# Reading the interface of a VapC9 minibinder

The target is VapC9, a PIN-like domain-containing protein.

Target sequence: MGTDQLQADRMVGVLVDACGWASLVDAGVNLDIALSEVVGEAKLKITGGVKKELDRLSESRSGLLLDLLYSRSEIIEDENGHTDDALLSISAKMSWPVLTVDRGLKRRLVSEGCSYIEVTSGSTLRLVGP

The starting design is a helical minibinder of 74 residues.

Starting sequence: QDLLRLLRENPDAFARRIAGRWRRARRAGDRRGLREILSAVYAVSSSPADYDAFVRALVRNTGDPLAYQLANEQ

The two are predicted to dock like this:
């Protein structure tokens, strides 16, 4: 019962941007299987900014598919107004990789000494670090 | 949280909740939308067995065997 805090402290966080989630769905990746291969047991983290972006991109459909992502994720607070800046700031502070397909964000992450996770052509994930 | 538990513990109830979305995409000829549904459920499934149970439940609840074909293509 008291182990929940200890496990949360030892689980790797993985930040996900909106394009990263879309990429996972398109590639047919199972999160538990794929994440275990690159980072071990992990918890998805979604900033408020990314959640707002995902909600907007899903248009007016029910959002059941987004509810699945949100059920697998933790929504976290951010202090930055710009979505990419928030991801970079949190990634650097927490040492959490960012799952993304955005080349600009990937370059910024590496230049800041952070890591990113990308979906590869084989429907697998690859962790890329400094 | 309740959705992941439902998928794991009662795939027929879970499938009933998304059957309308499946049927609408089917009527619209939206195969990308159909694949998206399957891929999203697969992405968050706890195991291949849970995913397979979902696909069977979806066919039971929609009467649409295309779900088997699309799931096998992934």
């Amino acid at each position: 019962m008291g182990t929940d805090q200890l496990q949360a402290d030892r689980m790797v966080g993985v930040l996900v941007d909106a394009c990263g989630w879309a990429s996972l769905v398109d590639a047919g990746v199972n999160l538990d299987i794929a994440l275990s291969e690159v980072v071990g047991e992990a918890k998805l983290k979604i900033t408020g900014g990314v959640k707002k972006e995902l909600d907007r991109l899903s248009e007016s459909r029910s959002g059941l598919l987004l509810d699945l992502l949100y059920s697998r994720s933790e929504i976290i607070e951010d202090e930055n107004g710009h979505t990419d800046d928030a991801l970079l700031s949190i990634s650097a502070k927490m040492s959490w990789p960012v799952l993304t397909v955005d080349r600009g964000l990937k370059r910024r992450l590496v230049s800041e000494g952070c890591s990113y996770i990308e979906v590869t052509s084989g429907s697998t994930l690859r962790l890329v670090g400094p | 949280q309740d959705l992941l538990r439902l998928l794991r513990e009662n795939p027929d109830a879970f499938a009933r909740r998304i059957a309308g979305r499946w049927r609408r995409a089917r009527r619209a000829g939206d195969r990308r939308g159909l694949r998206e549904i399957l891929s999203a459920v697969y992405a968050v499934s706890s195991s291949p067995a849970d995913y397979d149970a979902f696909v069977r439940a979806l066919v039971r609840n929609t009467g649409d065997p295309l779900a088997y074909q699309l799931a096998n293509e992934q």

The site runs along two stretches of the target, one around Val25 to Leu31 and the other around Ser62 to Arg72. Every complex here is a model and every binding outcome a prediction, with nothing measured. Each variant makes replacements in the incumbent, the best binder so far, and is compared with it.

## The binder's loops

What does S45V do in the loop after helix 3?

Prediction: The effect is positive, and Val45 is carried forward. Like serine, valine hydrogen-bonds to the target's Asn30 through its backbone, while the binder's Gln1 loses a hydrogen bond to the target's Ser71. These contacts do not explain the gain.

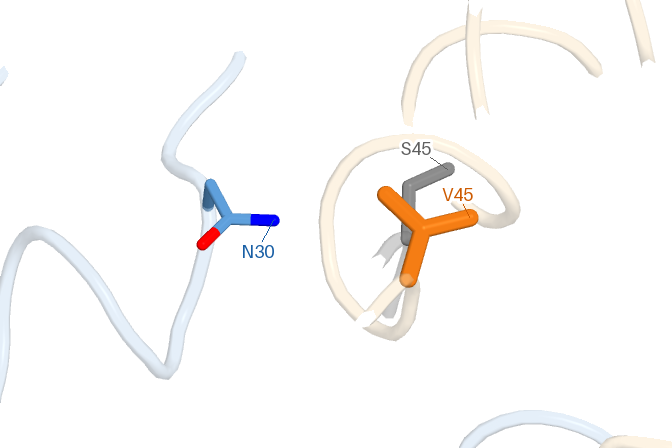
S45V beside the target's Asn30, with the old side chain gray, the new one orange and target residues blue. The close-ups each come from a single predicted structure, whose polar contacts are dashed; the text counts only contacts that most of the models share.

What about Q74T, at the binder's C-terminus?

Prediction: The effect is neutral, so the incumbent stays. Glutamine only grazes the target's Gly28 and threonine makes no lasting contact, so there was probably little to lose.

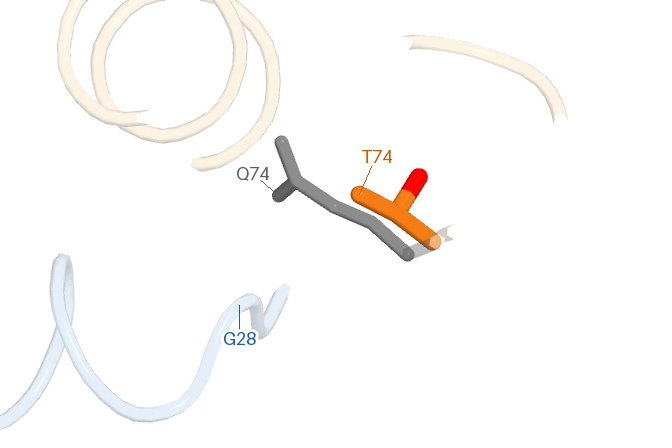
Q74T near the target's Gly28.

## The central helices and their surroundings

How does I18Y fare in helix 2?

Prediction: A large positive effect makes this the incumbent. Isoleucine rests against the target's Leu64, whereas tyrosine lies against Leu65, Asp67 and Leu68 and hydrogen-bonds to Asp67. A broad ring tipped with a hydroxyl seems well suited to leucines bordered by polar groups. The binder's Arg17 also gains a salt bridge to the target's Asp67, and its Ile37 reaches the target's Leu65.

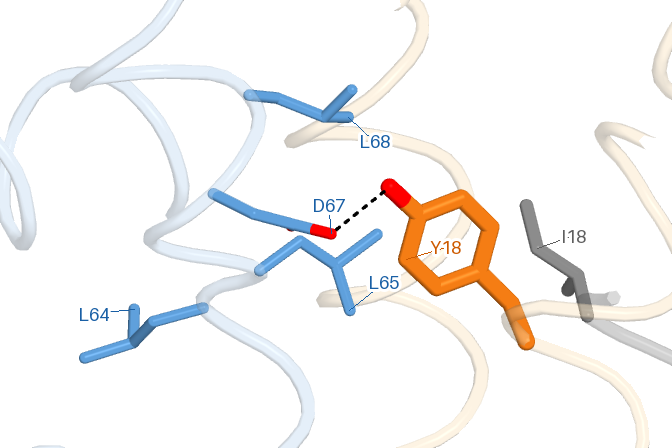
I18Y with the target's Leu64, Leu65, Asp67 and Leu68.

What happens when R32A, E36Q and Y42H are combined in helix 3?

Prediction: The effect is strongly negative. The binder loses the salt bridges from Arg32 to the target's Asp26 and from Glu36 to its Arg61, though Gln36 hydrogen-bonds to Asp26. His42 still engages the target's Gly28 and Asn30 but gives up tyrosine's contact with Val29. The lost charge pairs may outweigh the relief of nearby like-charge repulsion, but no replacement can be singled out.

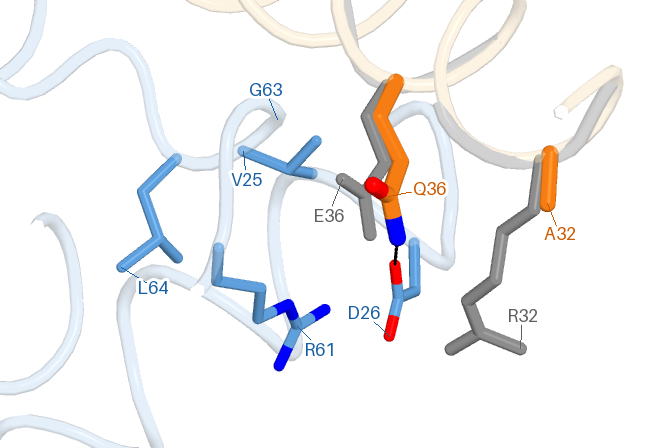
E36Q and R32A with the target's Val25, Asp26, Arg61, Gly63 and Leu64.

Does N10Q, in the loop before helix 2, matter?

Prediction: Its effect is negligible, and Asn10 stays. Neither amide keeps in touch with the target.

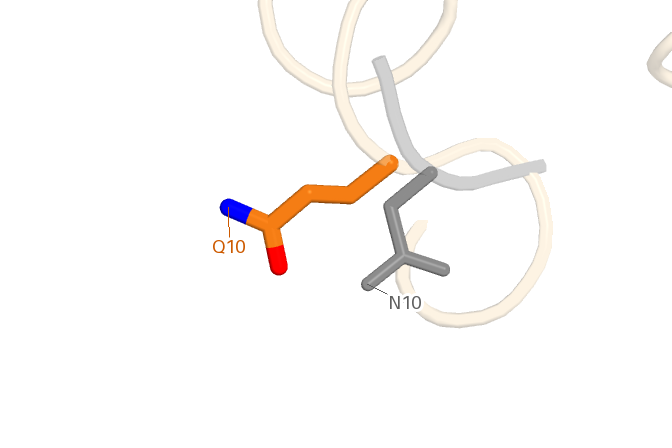
N10Q, with no target residue near enough to draw.

What follows from Y18I in helix 2 with A40L and V41H in helix 3?

Prediction: The effect is sharply negative, and the model finds no reliable placement for the binder. In the incumbent, Tyr18 and Ala40 meet the target's Leu65, and Tyr18 and Val41 meet its Leu68. Removing the ring while enlarging the other two side chains may spoil a close fit.

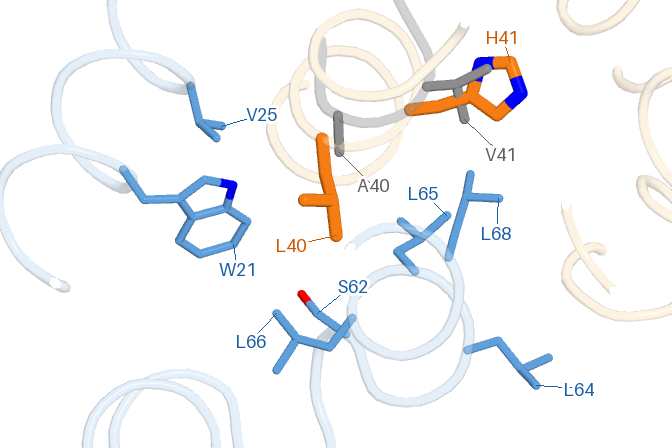
A40L and V41H among target residues including Trp21, Val25, Leu65 and Leu68.

And P48L, in helix 4?

Prediction: The effect is neutral, leaving the incumbent in place. Neither proline nor leucine holds any contact with the target.

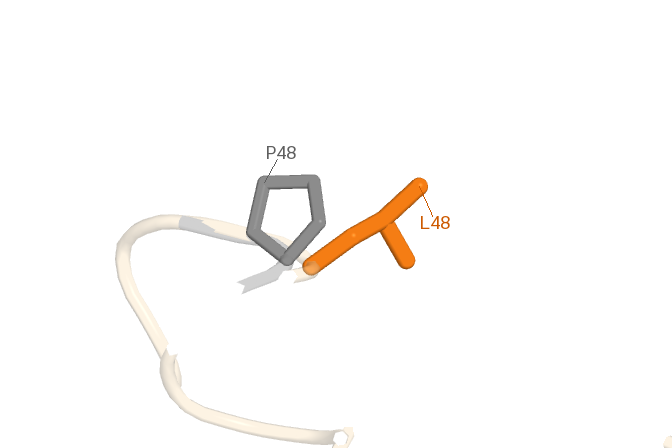
P48L, with no target residue within drawing range.

## Helix 3 and its neighbours

How do E36Q, A40F and V44T, all in helix 3, work together?

Prediction: Their effect is strongly negative, with no trustworthy binding arrangement. The incumbent's Glu36 pairs with the target's Arg61, and its Val44 nestles against Leu68 and Arg72. Glutamine removes the charge, threonine brings a hydroxyl to a nonpolar contact, and phenylalanine may crowd the target's Leu65. Any of these could contribute.

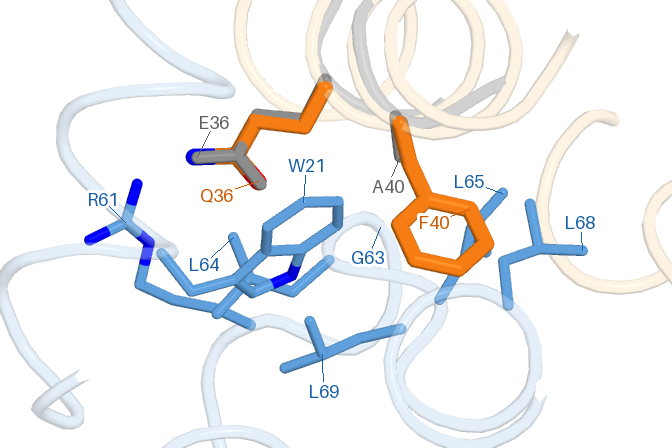
A40F and E36Q laid onto the incumbent's pose, near target residues including Trp21, Arg61 and Leu65.

What if D2Y near the N-terminus joins A40M and Y42N in helix 3?

Prediction: A large negative effect results, and the binder's position becomes uncertain. Its Asp2 has no stable target contact, so suspicion falls on the other two replacements. Methionine needs more room than alanine beside the target's Leu65, and asparagine offers less surface than tyrosine to the target's Gly28–Asn30 loop.

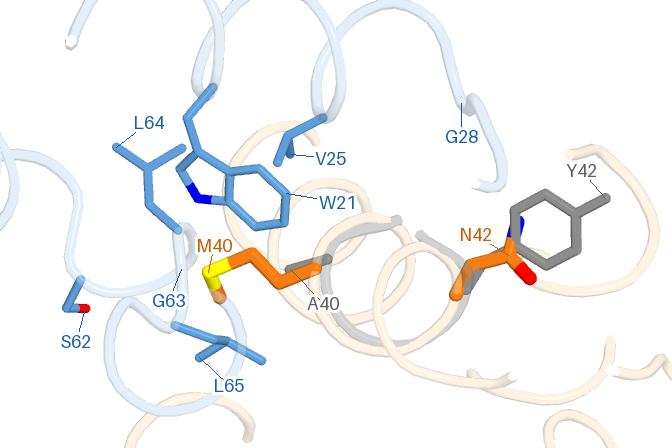
Y42N and A40M laid onto the incumbent's pose, near target residues including Val25, Gly28 and Leu65.

Each of D2E, F14W and V44I preserves its chemical class, so what do they do together?

Prediction: The effect is heavily negative, and no dependable complex emerges. The binder's Phe14 in helix 2 and Val44 in helix 3 both touch the target's Leu68, and both grow here. Crowding is a plausible but unisolated cause: similar chemistry need not mean similar fit.

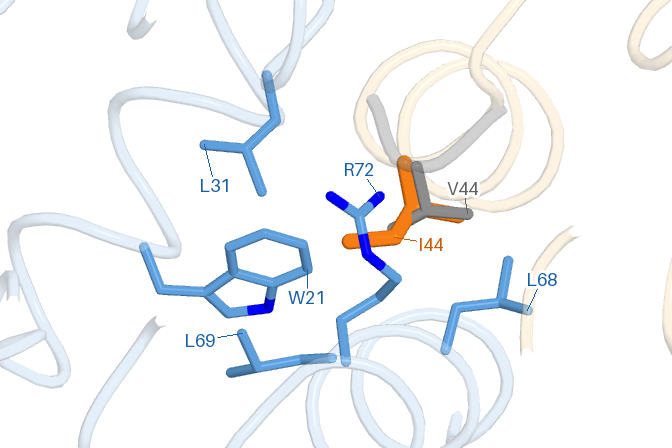
V44I with the target's Trp21, Leu31, Leu68, Leu69 and Arg72.

What does Y42M do by itself in helix 3?

Prediction: Its effect is strongly negative, leaving the binder without a credible placement. Tyr42 lies along the target's Gly28, Val29 and Asn30, with a backbone hydrogen bond to Asn30. Methionine has the same backbone, so tyrosine's broad, rigid side chain probably matters for seating the binder against this loop.

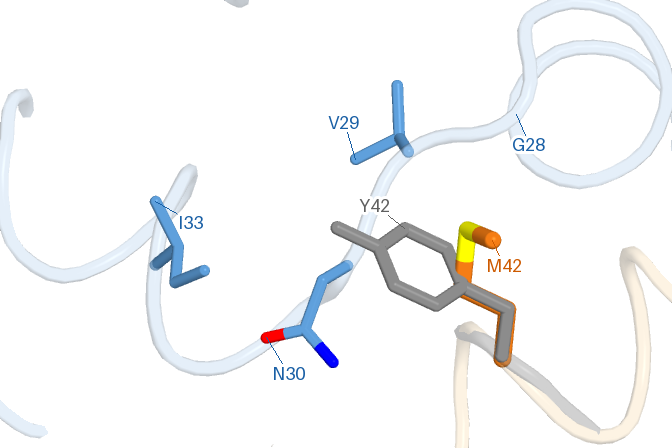
Y42M laid onto the incumbent's pose, with the target's Gly28, Val29, Asn30 and Ile33.

## Helix 1

What comes of L3S in this helix?

Prediction: The effect is large and negative, and the model cannot settle on a complex. The binder's Leu3 covers the target's Asp67, Leu68 and Ser71. Small, polar serine presumably leaves that surface exposed.

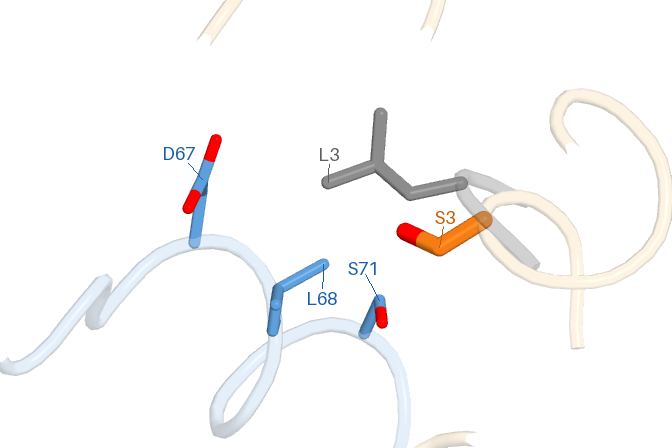
L3S laid onto the incumbent's pose, with the target's Asp67, Leu68 and Ser71.

How does L3Q fare alongside E36G and Y42K in helix 3?

Prediction: Together they have a strongly negative effect. The binder sits differently, and none of the new residues keeps a target contact. Its Leu3 contacts, Glu36 salt bridge and Tyr42 contacts all vanish. This agrees with the single replacements at positions 3 and 42 but does not establish the role of Glu36.

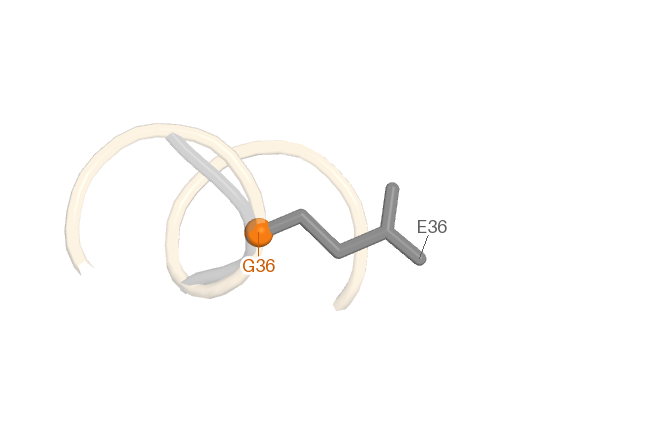
E36G with the old binder laid onto the new pose and no target residue close enough to draw.

## Helix 2 and its surroundings

What do R5E in helix 1, R21L in helix 2 and P48L in helix 4 do together?

Prediction: The effect is positive, and all three enter the incumbent. Binder positions 5 and 48 stay clear of the target. Leu21 gives up arginine's hydrogen bond to the target's Ser62 backbone but keeps contact with Leu65, a natural nonpolar partner. The binder's Tyr18 shifts its hydrogen bond from the target's Asp67 to the Leu64 backbone, and its Arg32 no longer sits close to the target's like-charged Arg61. P48L was neutral alone and R21L is a plausible contributor, but its effect is not separated from that of R5E.

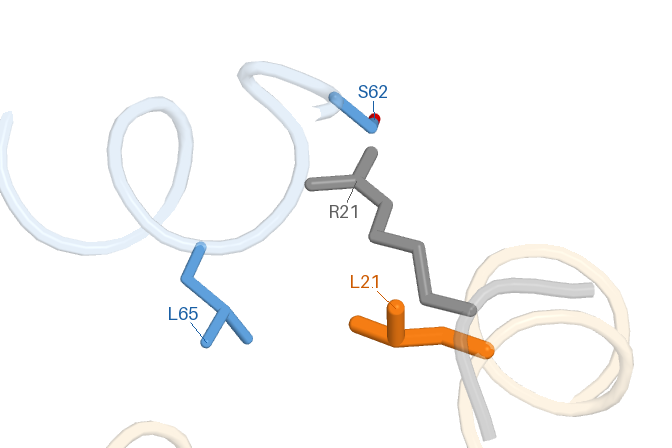
R21L with the target's Ser62 and Leu65.

What does A28R do farther along helix 2?

Prediction: The effect is neutral, so Ala28 remains. Even the long arginine finds no steady partner on the target.

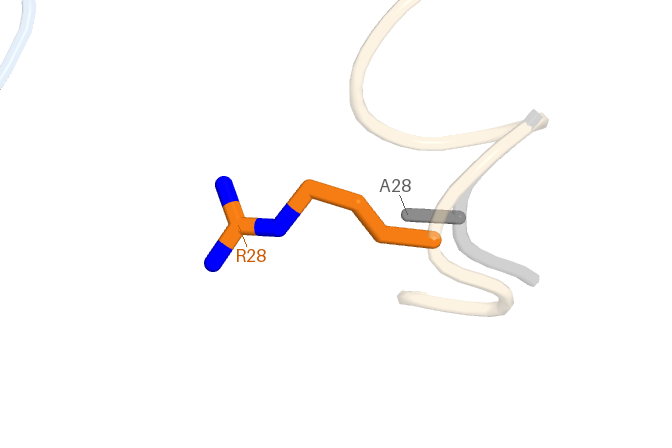
A28R, with no target residue close enough to show.

What happens when E5R, Y18I and V45S restore three starting residues?

Prediction: The effect is negative, and the incumbent stands. Ile18 touches only the target's Leu64, losing tyrosine's hydrogen bond and its reach to Leu65 and Leu68. The binder's Arg17 salt bridge also goes, as does Val44's contact with the target's Trp21. Position 5 still touches nothing, and Ser45 keeps the backbone bond to the target's Asn30. The result fits the earlier single gains at positions 18 and 45, without apportioning the loss.

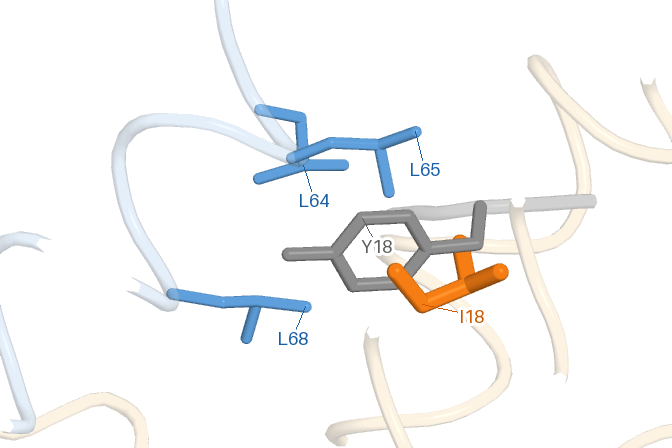
Y18I with the target's Leu64, Leu65 and Leu68.

What does R17L do in helix 2?

Prediction: A large negative effect follows. The binder's Arg17 forms a salt bridge with the target's Asp67, while leucine makes no lasting contact. This spot appears to need a charged partner for the aspartate, despite the leucines nearby.

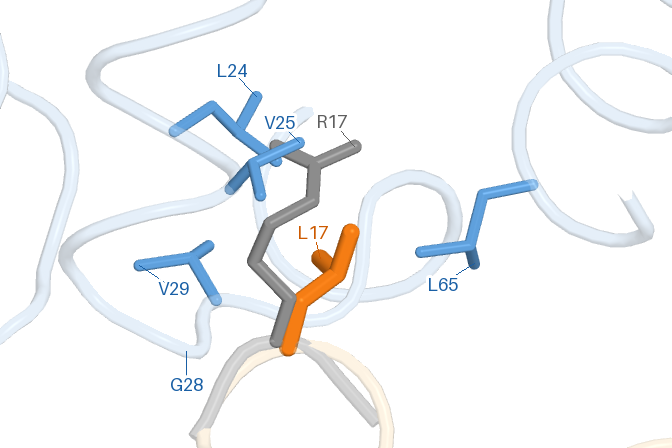
R17L with the old binder laid onto the new pose, near the target's Leu24, Val25, Gly28, Val29 and Leu65.

## What this target wants

The best design carries R5E, I18Y, R21L, S45V and P48L. It is predicted to be far better than the start, with a confidently modelled interface.

Final sequence: QDLLELLRENPDAFARRYAGLWRRARRAGDRRGLREILSAVYAVVSSLADYDAFVRALVRNTGDPLAYQLANEQ

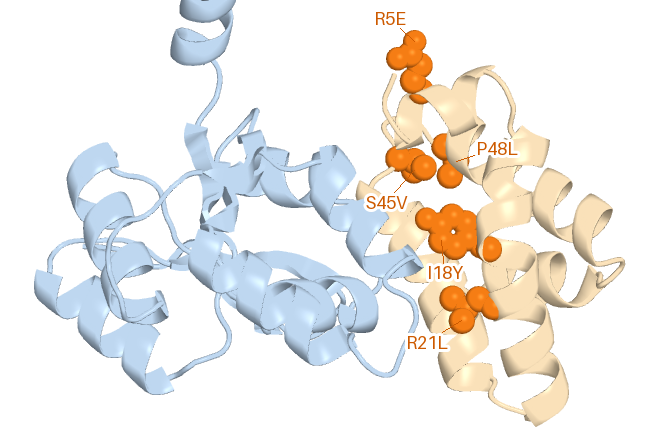
The final complex, with the target pale blue, the binder pale orange and side chains that differ from the start as orange spheres.

The predictions favor close nonpolar cover for the target's Leu64, Leu65 and Leu68, edged with polar contacts. On the binder, single replacements support tyrosine at 18 over those leucines, leucine at 3 beside them, arginine at 17 opposite the target's Asp67, and tyrosine at 42 along its Gly28–Asn30 loop. Valine is favored over serine at 45, for reasons the contacts leave open.

Combined replacements give weaker support for leucine at binder position 21 and for keeping Phe14, Glu36, Ala40 and Val44. The models argue against small polar residues at 3, losing the rings at 18 and 42 or the charge at 17, and, more tentatively, adding bulk at 14, 40 or 44. The replacements tried alone at 10, 28, 48 and 74, on or beyond the edge of the interface, make little predicted difference.